Designing a nanobody against a RelE/ParE family toxin

The target is a type II toxin-antitoxin system RelE/ParE family toxin from Erysipelothrix aquatica.

Target sequence: MEIKYINEEEFYKEISKLNKKLFAKVIRTLETVEGDGLEYVDTKHVDGEIYEIRIRHANDAYRVLFKYDEKARDVIVVSHGFAKKTQRTPEKEKQKARRRFE

Starting nanobody, numbered sequentially along the chain: QVQLQESGGGLVQPGGSLRLSCAASGSISKIILMGWYRQTPGNQRELVATIVIAGRKAYADSLKGRFTISRENAENTVYLQMNSLKPEDTAIYYCKYRILLSRYYSAGYWGQGTQVTVSS

The predicted pose of the binder on its target:
Amino acid sequence: MEIKYINEEEFYKEISKLNKKLFAKVIRTLETVEGDGLEYVDTKHVDGEIYEIRIRHANDAYRVLFKYDEKARDVIVVSHGFAKKTQRTPEKEKQKARRRFE
Amino acid sequence: QVQLQESGGGLVQPGGSLRLSCAASGSISKIILMGWYRQTPGNQRELVATIVIAGRKAYADSLKGRFTISRENAENTVYLQMNSLKPEDTAIYYCKYRILLSRYYSAGYWGQGTQVTVSS
């Protein structure tokens, strides 16, 4: 599966701020998506065209917001990720993704 | 338009060391990620180590600190220092670069692989 990013440089700079174990898990999860697709990672529909990849290590949670490409079924477009403090995806993160996908 | 050249593989005794290198050449704008993977017969490639654009490193847990990834700042080159080598480290080692091609898109490039054999 191909992963495209609205801002890939920003994404990787931001995940570099995570703790060691969570950072490594985000890296491995994205590699799994590229190599094996979404079937082997924890995903959830969030709202409209927005989906999330859910990544956990111990008590830490990270979410990566994405949409499917409009023309290619084996392509996803990542908006951004964020550290999750609650079970629901915050409305501000959904709105950010909507703006980036416009 | 990007070419990767790996070197440093070979035969080594248990407990020995090797240093792998991977130089990238061609049309290189910005490197998002550089990494090393390994593959044994009948298995999928596994991540060994990676450096991302901000300089942060990640390692497979199974290495237990025996391997160190590094980069040369002025050269598009990534290294893997492998110490205390064990027979289970025997594999083909591949380097991978992820390079930004445009404002929003990147591509992954793979080396041809270099054999590392740890045997008495």
């Amino acid at each position: 599966m191909e992963i495209k990013y609205i801002n890939e440089e920003e994404f990787y700079k931001e995940i570099s701020k995570l703790n060691k174990k969570l950072f490594a898990k985000v890296i491995r999860t994205l590699e799994t998506v590229e190599g094996d697709g979404l079937e082997y990672v924890d995903t959830k529909h969030v709202d409209g065209e927005i989906y999330e990849i859910r990544i956990r290590h111990a008590n830490d949670a990270y979410r990566v917001l994405f949409k499917y490409d409009e023309k290619a079924r084996d392509v996803i477009v990542v908006s951004h990720g964020f550290a999750k403090k609650t079970q629901r995806t915050p409305e501000k993160e959904k709105q950010k993704a909507r703006r980036r996908f416009e | 338009q990007v070419q990767l050249q790996e070197s440093g593989g070979g035969l080594v005794q248990p407990g020995g060391s090797l240093r792998l290198s991977c130089a990238a050449s061609g049309s290189i704008s910005k490197i998002i990620l550089m990494g090393w993977y390994r593959q044994t017969p009948g298995n999928q490639r596994e991540l060994v180590a990676t450096i991302v654009i901000a300089g942060r490193k990640a390692y497979a847990d199974s290495l237990k600190g025996r391997f160190t990834i590094s980069r040369e700042n002025a050269e598009n080159t990534v290294y893997l220092q492998m110490n205390s080598l064990k027979p289970e480290d025997t594999a083909i080692y591949y380097c991978k670069y992820r390079i930004l091609l445009s404002r929003y898109y990147s591509a992954g490039y793979w080396g041809q692989g270099t054999q590392v054999t740890v045997s008495s």

All structures and effects on binding here are computer predictions, not measurements.

The first candidate changes the nanobody's Val52 to Trp in CDR2 and Leu100 to Gly in CDR3. Val52 packs against the target's Tyr12 and Phe23, while Leu100 grazes its Glu8. The modelled interface deteriorates sharply. No reliable binding arrangement emerges, so new contacts cannot be read. Tryptophan may be too bulky here, though glycine could also loosen CDR3.

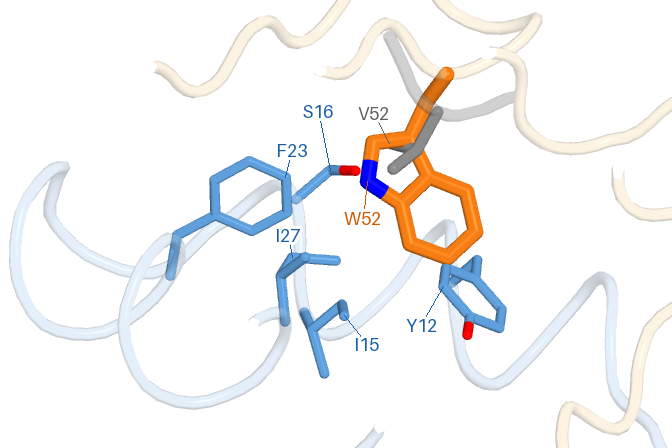
Val52 to Trp, laid onto the starting pose near target Tyr12 and Phe23, with the old side chain gray, the new one orange and target residues blue. Throughout, dashed lines are the polar contacts of just the one model drawn; the text counts only contacts that most of the models share.

Next come Leu33 to Phe in CDR1 and Arg98 to Ser in CDR3. Leu33 lightly touches target Tyr12 and Glu31. Arg98 forms salt bridges with target Glu8 and Glu34 and a hydrogen bond to the Ile3 backbone. This candidate falls far behind in the prediction. Phe33 packs on Tyr12, but Ser98 offers only a hydrogen bond to Glu8. Losing a positive charge among glutamates may contribute.

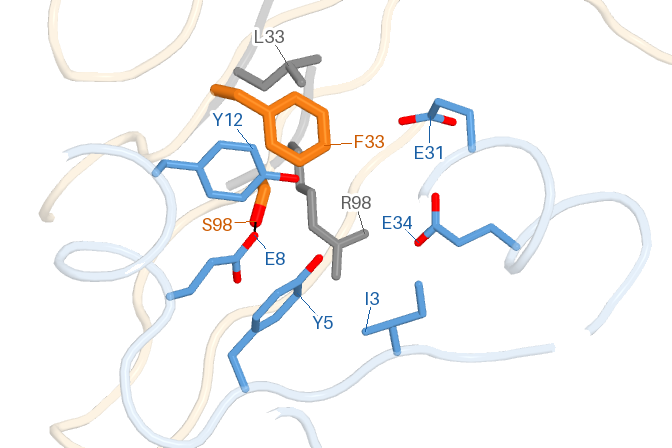
Arg98 to Ser and Leu33 to Phe, with target Glu8, Tyr12, Glu31 and Glu34.

Two CDR3 mutations follow, Lys96 to Tyr and Arg103 to Tyr. Lys96 pairs with the target's Glu31 and Glu34, whereas Arg103 just brushes its Ile6. The result is a much poorer predicted binder. Tyr103 remains peripheral and Tyr96 hardly reaches Glu34, making the lost salt bridges the likelier cause.

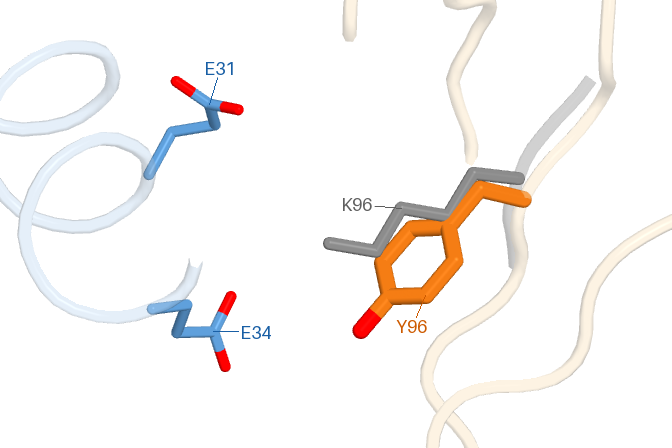
Lys96 to Tyr, with target Glu31 and Glu34.

Val52 to Ala, on its own, shortens the side chain lying against target Tyr12 and Phe23. It is predicted to weaken binding. Ala52 keeps Phe23 but loses Tyr12, and some contacts shift elsewhere. A single methyl group probably fills this aromatic patch too poorly.

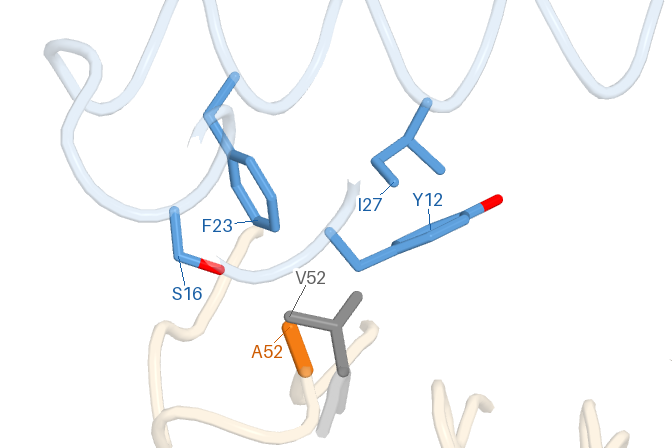
Val52 to Ala, with target Tyr12 and Phe23.

In CDR2, Thr50 to Met is combined with Arg56 to Trp. Thr50 skims target Ile27. Arg56 packs on target Ser16 and Phe23 and hydrogen bonds to the backbone of Ser16 and Leu18. The candidate comes out far behind in the prediction. Met50 gains packing on Phe23 and Ile27, but Trp56 holds only Ser16. Arginine can donate hydrogen bonds to several backbone carbonyls at once, which tryptophan cannot, and that may explain part of the loss.

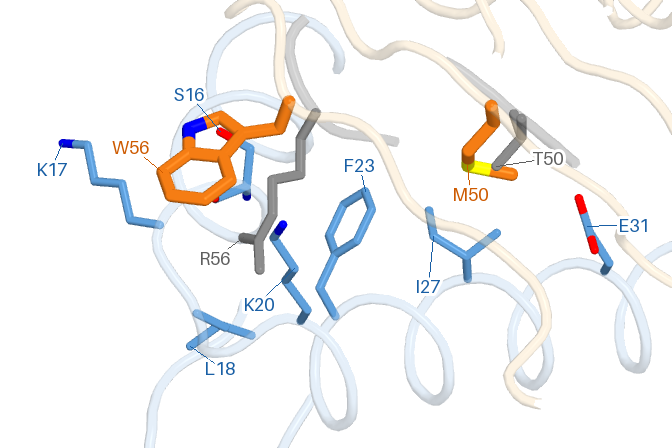
Arg56 to Trp and Thr50 to Met, with target Ser16, Leu18, Phe23 and Ile27.

Leu33 to Arg replaces a CDR1 residue that makes only glancing contact with target Tyr12 and Glu31. The modelled interface improves, and this candidate becomes the incumbent, the design on which further mutations are made. Arg33 packs on Tyr12 and Ile27, hydrogen bonds to Tyr12, and forms salt bridges with Glu31 and Glu34. Its long stem and charged tip seem well matched to a spot where hydrophobic surface meets acidic residues.

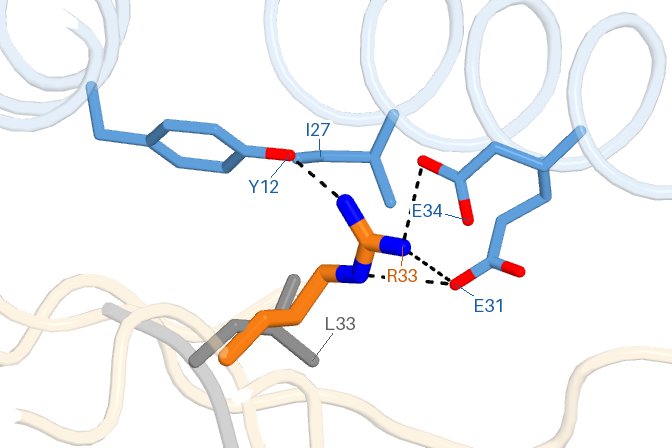
Leu33 to Arg, with target Tyr12, Ile27, Glu31 and Glu34.

The next candidate carries Val52 to Ile and Tyr59 to Ser, both in CDR2. Val52 rests on target Tyr12 and Phe23, and Tyr59 is at the fringe of target Arg28. Predicted binding weakens greatly. Ile52 adds packing on Ser16 and Ser59 stays marginal, while the binder's Arg33 leaves Ile27. Crowding at 52 or lost structural support from Tyr59 is possible, but the contacts do not explain so large a drop.

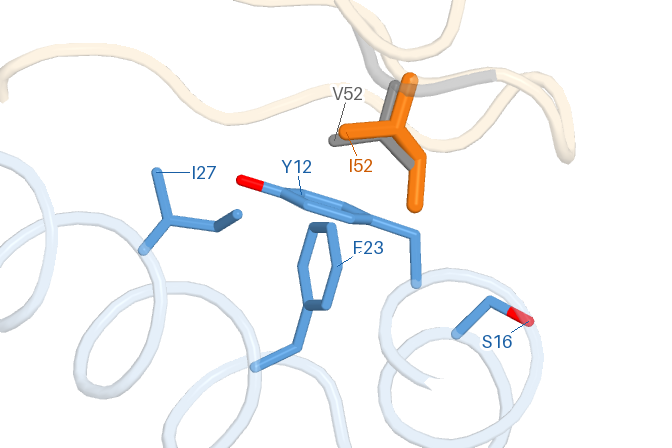
Val52 to Ile, with target Tyr12, Ser16 and Phe23.

Arg98 to Val and Tyr104 to His alter CDR3. Arg98 bonds with the target's Glu8, Glu34 and Ile3 backbone, and Tyr104 packs on its Ile6. The prediction is about level with the incumbent, which stays. Neither new residue makes much contact, but the binder's Arg33 switches from Glu34 to Glu8, and its framework residues Gln44 and Leu47 engage target Gly35 and Glu31. Such compensation may be why Arg98 can be spared here.

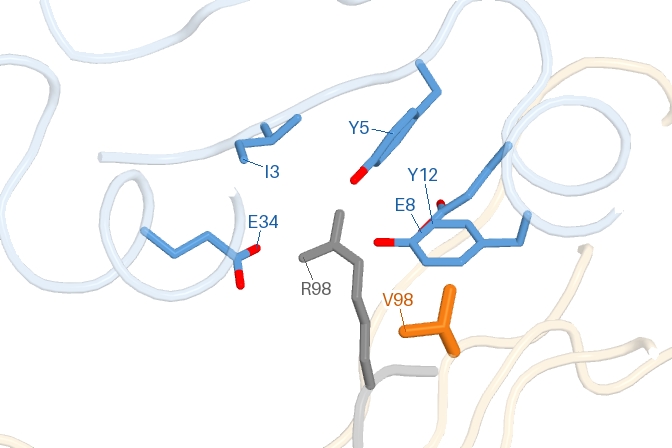
Arg98 to Val, with target Ile3, Glu8 and Glu34.

Now Ala54 to Leu in CDR2 accompanies Arg98 to Leu. Ala54 barely reaches target Lys13 and Ser16, while Arg98 has its bonds to target Ile3, Glu8 and Glu34. This is a far poorer predicted binder. Leu54 packs on Lys13 and Ser16, but Leu98 only grazes Glu8 and Tyr12. This time no other residue picks up a salt bridge to Glu8, which may matter, although Leu54 could share the blame.

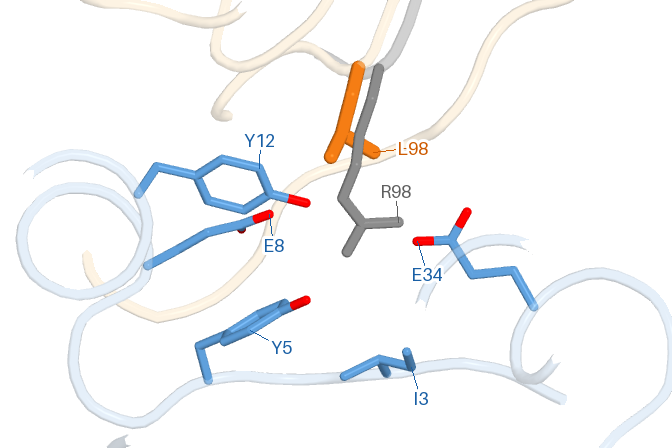
Arg98 to Leu, with target Ile3, Glu8, Tyr12 and Glu34.

Leu100 to Ile and Arg103 to Lys are conservative mutations in CDR3, where Leu100 brushes target Glu8 and Glu9 and Arg103 brushes target Tyr5. The modelled interface is essentially unchanged, and the incumbent remains. Both replacements keep the same faint contacts, as expected for similar side chains at the rim.

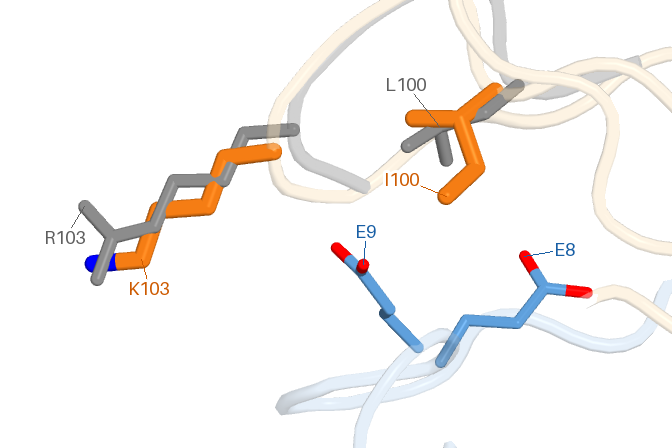
Leu100 to Ile and Arg103 to Lys, with target Glu8 and Glu9.

In CDR1, Ile32 to Leu is paired with Arg33 to Tyr. Ile32 packs on target Glu8 and Tyr12, and Arg33 spans target Tyr12, Ile27, Glu31 and Glu34. The candidate ties approximately in the prediction and is not kept. Leu32 adds Glu9, while Tyr33 retains the packing on Tyr12 and Ile27 and hydrogen bonds to Glu31. Packing plus a polar link to Glu31 may therefore matter more at 33 than charge itself.

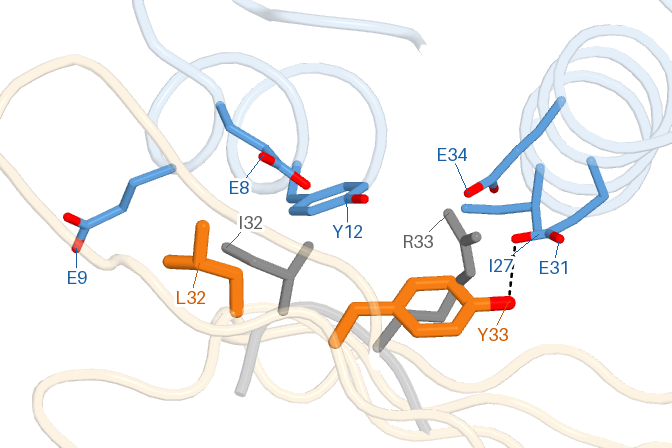
Arg33 to Tyr and Ile32 to Leu, with target Glu8, Tyr12, Ile27 and Glu31.

Arg56 to Val and Lys57 to Ser remove neighbouring charges from CDR2. Arg56 grips the target backbone at Ser16 and Leu18, whereas Lys57 scarcely meets target Phe23. The modelled interface deteriorates. Val56 still packs on Ser16 and Phe23, and Ser57 remains marginal. Valine's side chain cannot make the backbone hydrogen bonds, and their loss is the likeliest reason.

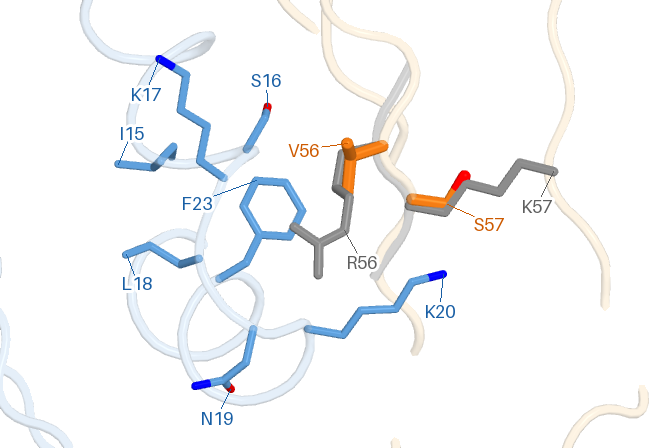
Arg56 to Val and Lys57 to Ser, with target Ser16, Leu18 and Phe23.

Another candidate makes Ile32 to Val in CDR1 and Ala58 to Val in CDR2. Ile32 lies against target Glu8 and Tyr12, and Ala58 against target Phe23 and Ala24. The pair is predicted to strengthen binding and gives a new incumbent. Val32 adds Glu9, and Val58 extends its packing to Ile27 and Arg28. The binder's Tyr59 backbone and Asp61 also bond with Arg28, although the salt bridges from Arg33 to Glu34 and Lys96 to Glu31 lapse. Fuller coverage of this target helix plausibly helps, but neither mutation is tested alone.

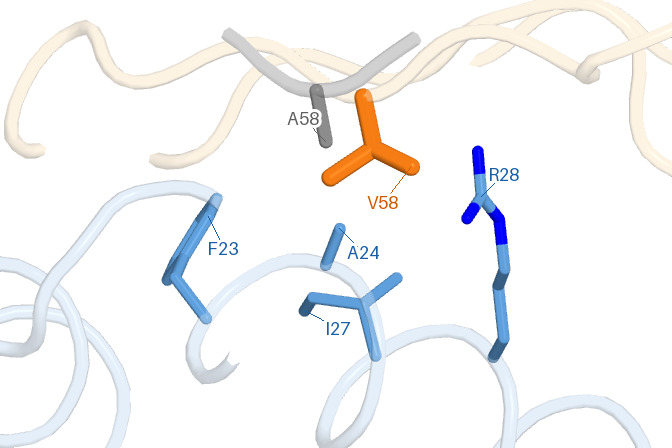
Ala58 to Val, with target Phe23, Ala24, Ile27 and Arg28.

Val32 to Leu and Arg33 to Lys revisit CDR1. Val32 packs on target Glu8, Glu9 and Tyr12, and Arg33 engages target Tyr12, Ile27 and Glu31. Predicted binding hardly moves, so the incumbent stands. Leu32 covers the same residues, and Lys33 loses Ile27 and the hydrogen bond to Tyr12. It keeps the packing on Tyr12 and the salt bridge to Glu31, which appear to be enough.

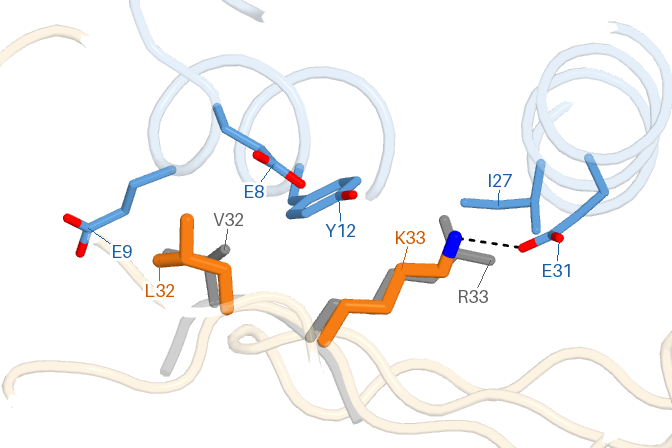
Val32 to Leu and Arg33 to Lys, with target Glu8, Glu9, Tyr12 and Glu31.

Val32 to Tyr comes with Tyr104 to Met. Val32 sits on the target's Glu8, Glu9 and Tyr12, and Tyr104 on its Ile6. The modelled interface deteriorates badly. Tyr32 touches the same residues as valine, Met104 finds no lasting partner, and the binder's Ile53 leaves Glu9. Since earlier candidates lose the Ile6 packing without harm, the bulky ring at 32 is the stronger suspect.

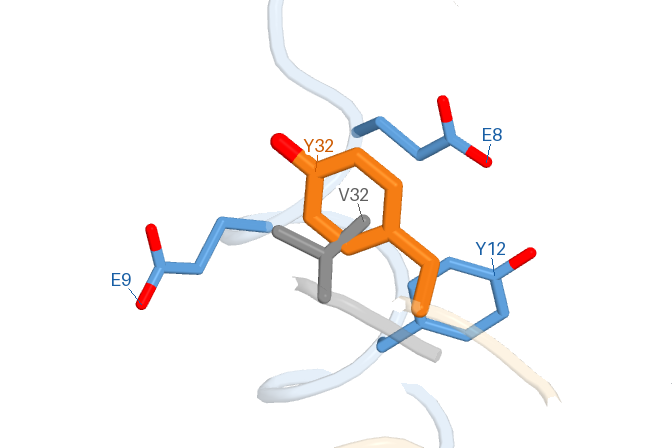
Val32 to Tyr, with target Glu8, Glu9 and Tyr12.

Ile53 to Gln in CDR2 is tried with Arg98 to Asn. Ile53 packs on target Glu9 and Lys13, while Arg98 holds target Ile3, Glu8 and Glu34. In the prediction, the candidate trails by a wide margin. Gln53 hydrogen bonds to Glu9, Asn98 barely meets Glu34, and the nanobody shifts on the target. Giving up packing and salt bridges together probably unsettles the fit.

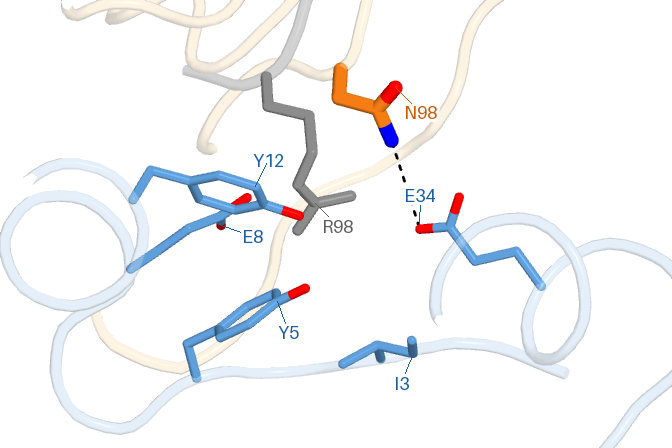
Arg98 to Asn, with target Ile3, Glu8 and Glu34.

Tyr105 to Ile, alone, replaces a CDR3 ring that packs on target Lys4. Predicted binding stays about the same, and the mutation is left aside. Ile105 makes no stable contact, and the binder's Arg98 loses its salt bridge to Glu34, so neither interaction seems to contribute much.

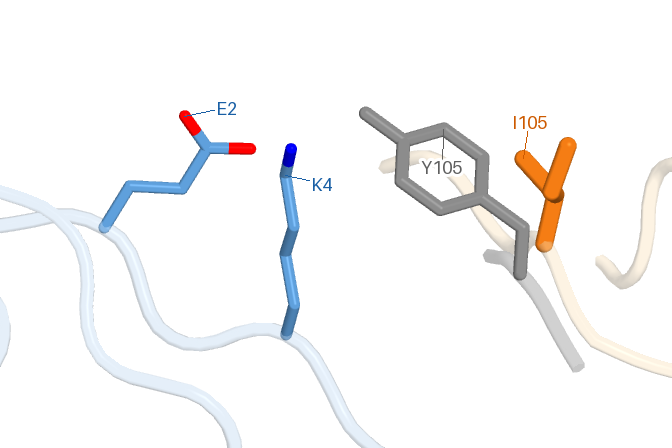
Tyr105 to Ile, with target Glu2 and Lys4.

Arg56 to Lys is joined by Arg98 to Ser. The first arginine bonds to the target backbone at Ser16 and Leu18, the second to target Ile3, Glu8 and Glu34. Together the mutations are predicted to weaken binding severely. Lys56 keeps its packing and the Ser16 bond but misses Leu18, and Ser98 only hydrogen bonds to Glu8. The binder's Arg33 picks up Glu8, yet the outcome suggests that this cannot offset losses at both sites.

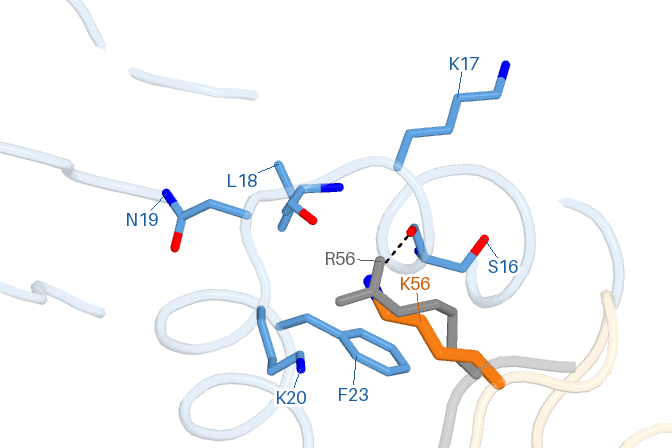
Arg56 to Lys, with target Ser16, Leu18 and Phe23.

Ala54 to Thr in CDR2 is combined with Ser106 to Thr in CDR3. Ala54 packs on target Lys13, and Ser106 hydrogen bonds to target Glu8. This candidate comes out ahead in the prediction and becomes the incumbent. Thr54 packs on Lys13 and Ser16 and hydrogen bonds to Ser16, while Thr106 trades serine's hydrogen bond for packing on Glu8. A compact side chain with a hydroxyl may suit 54, since leucine there offers packing only, but the two threonines cannot be credited separately.

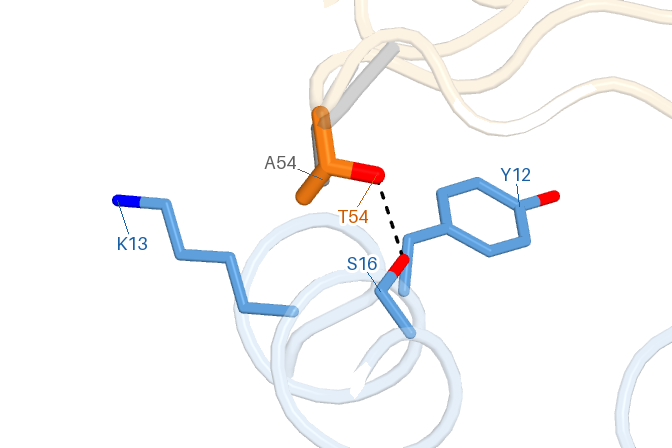
Ala54 to Thr, with target Tyr12, Lys13 and Ser16.

This incumbent is the best design overall and a far better predicted binder than the start, with a confidently modelled interface. It carries Ile32 to Val, Leu33 to Arg, Ala54 to Thr, Ala58 to Val and Ser106 to Thr.

Final sequence: QVQLQESGGGLVQPGGSLRLSCAASGSISKIVRMGWYRQTPGNQRELVATIVITGRKVYADSLKGRFTISRENAENTVYLQMNSLKPEDTAIYYCKYRILLSRYYTAGYWGQGTQVTVSS

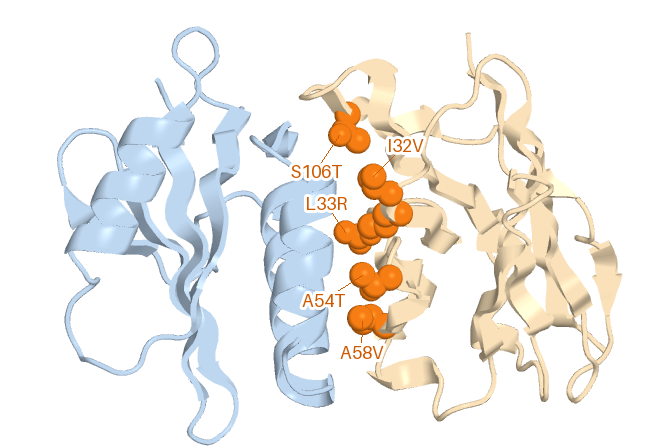
The final complex, with the target pale blue, the binder pale orange and side chains that differ from the start as orange spheres.

For this target, the predictions favor compact hydrophobic side chains on the helical face around its Tyr12, Phe23 and Ile27. That means valine at binder positions 52 and 58, and valine or a similar aliphatic residue at 32. Position 33 does best with a long side chain that packs on Tyr12 and bonds to Glu31. Arginine supplies this, and lysine and tyrosine hold level in the pairings tried.

Around that core, the predictions favor polar partners: Lys96 for target Glu34, Arg98 for target Glu8, and Arg56 for the target backbone at Ser16 and Leu18. Threonines at 54 and 106 help as a pair. The binder's Lys30 on Glu9 and Tyr37 on Glu31 also persist, though they are never varied. The CDR3 rim, including 103 to 105, appears more tolerant.

The predictions disfavor shrinking Val52 and, with less certainty because those mutations come in pairs, enlarging it, placing an aromatic ring at 32, or replacing Arg56 or Lys96. Removing Arg98 is risky too, holding level only in one candidate where other contacts appear to compensate.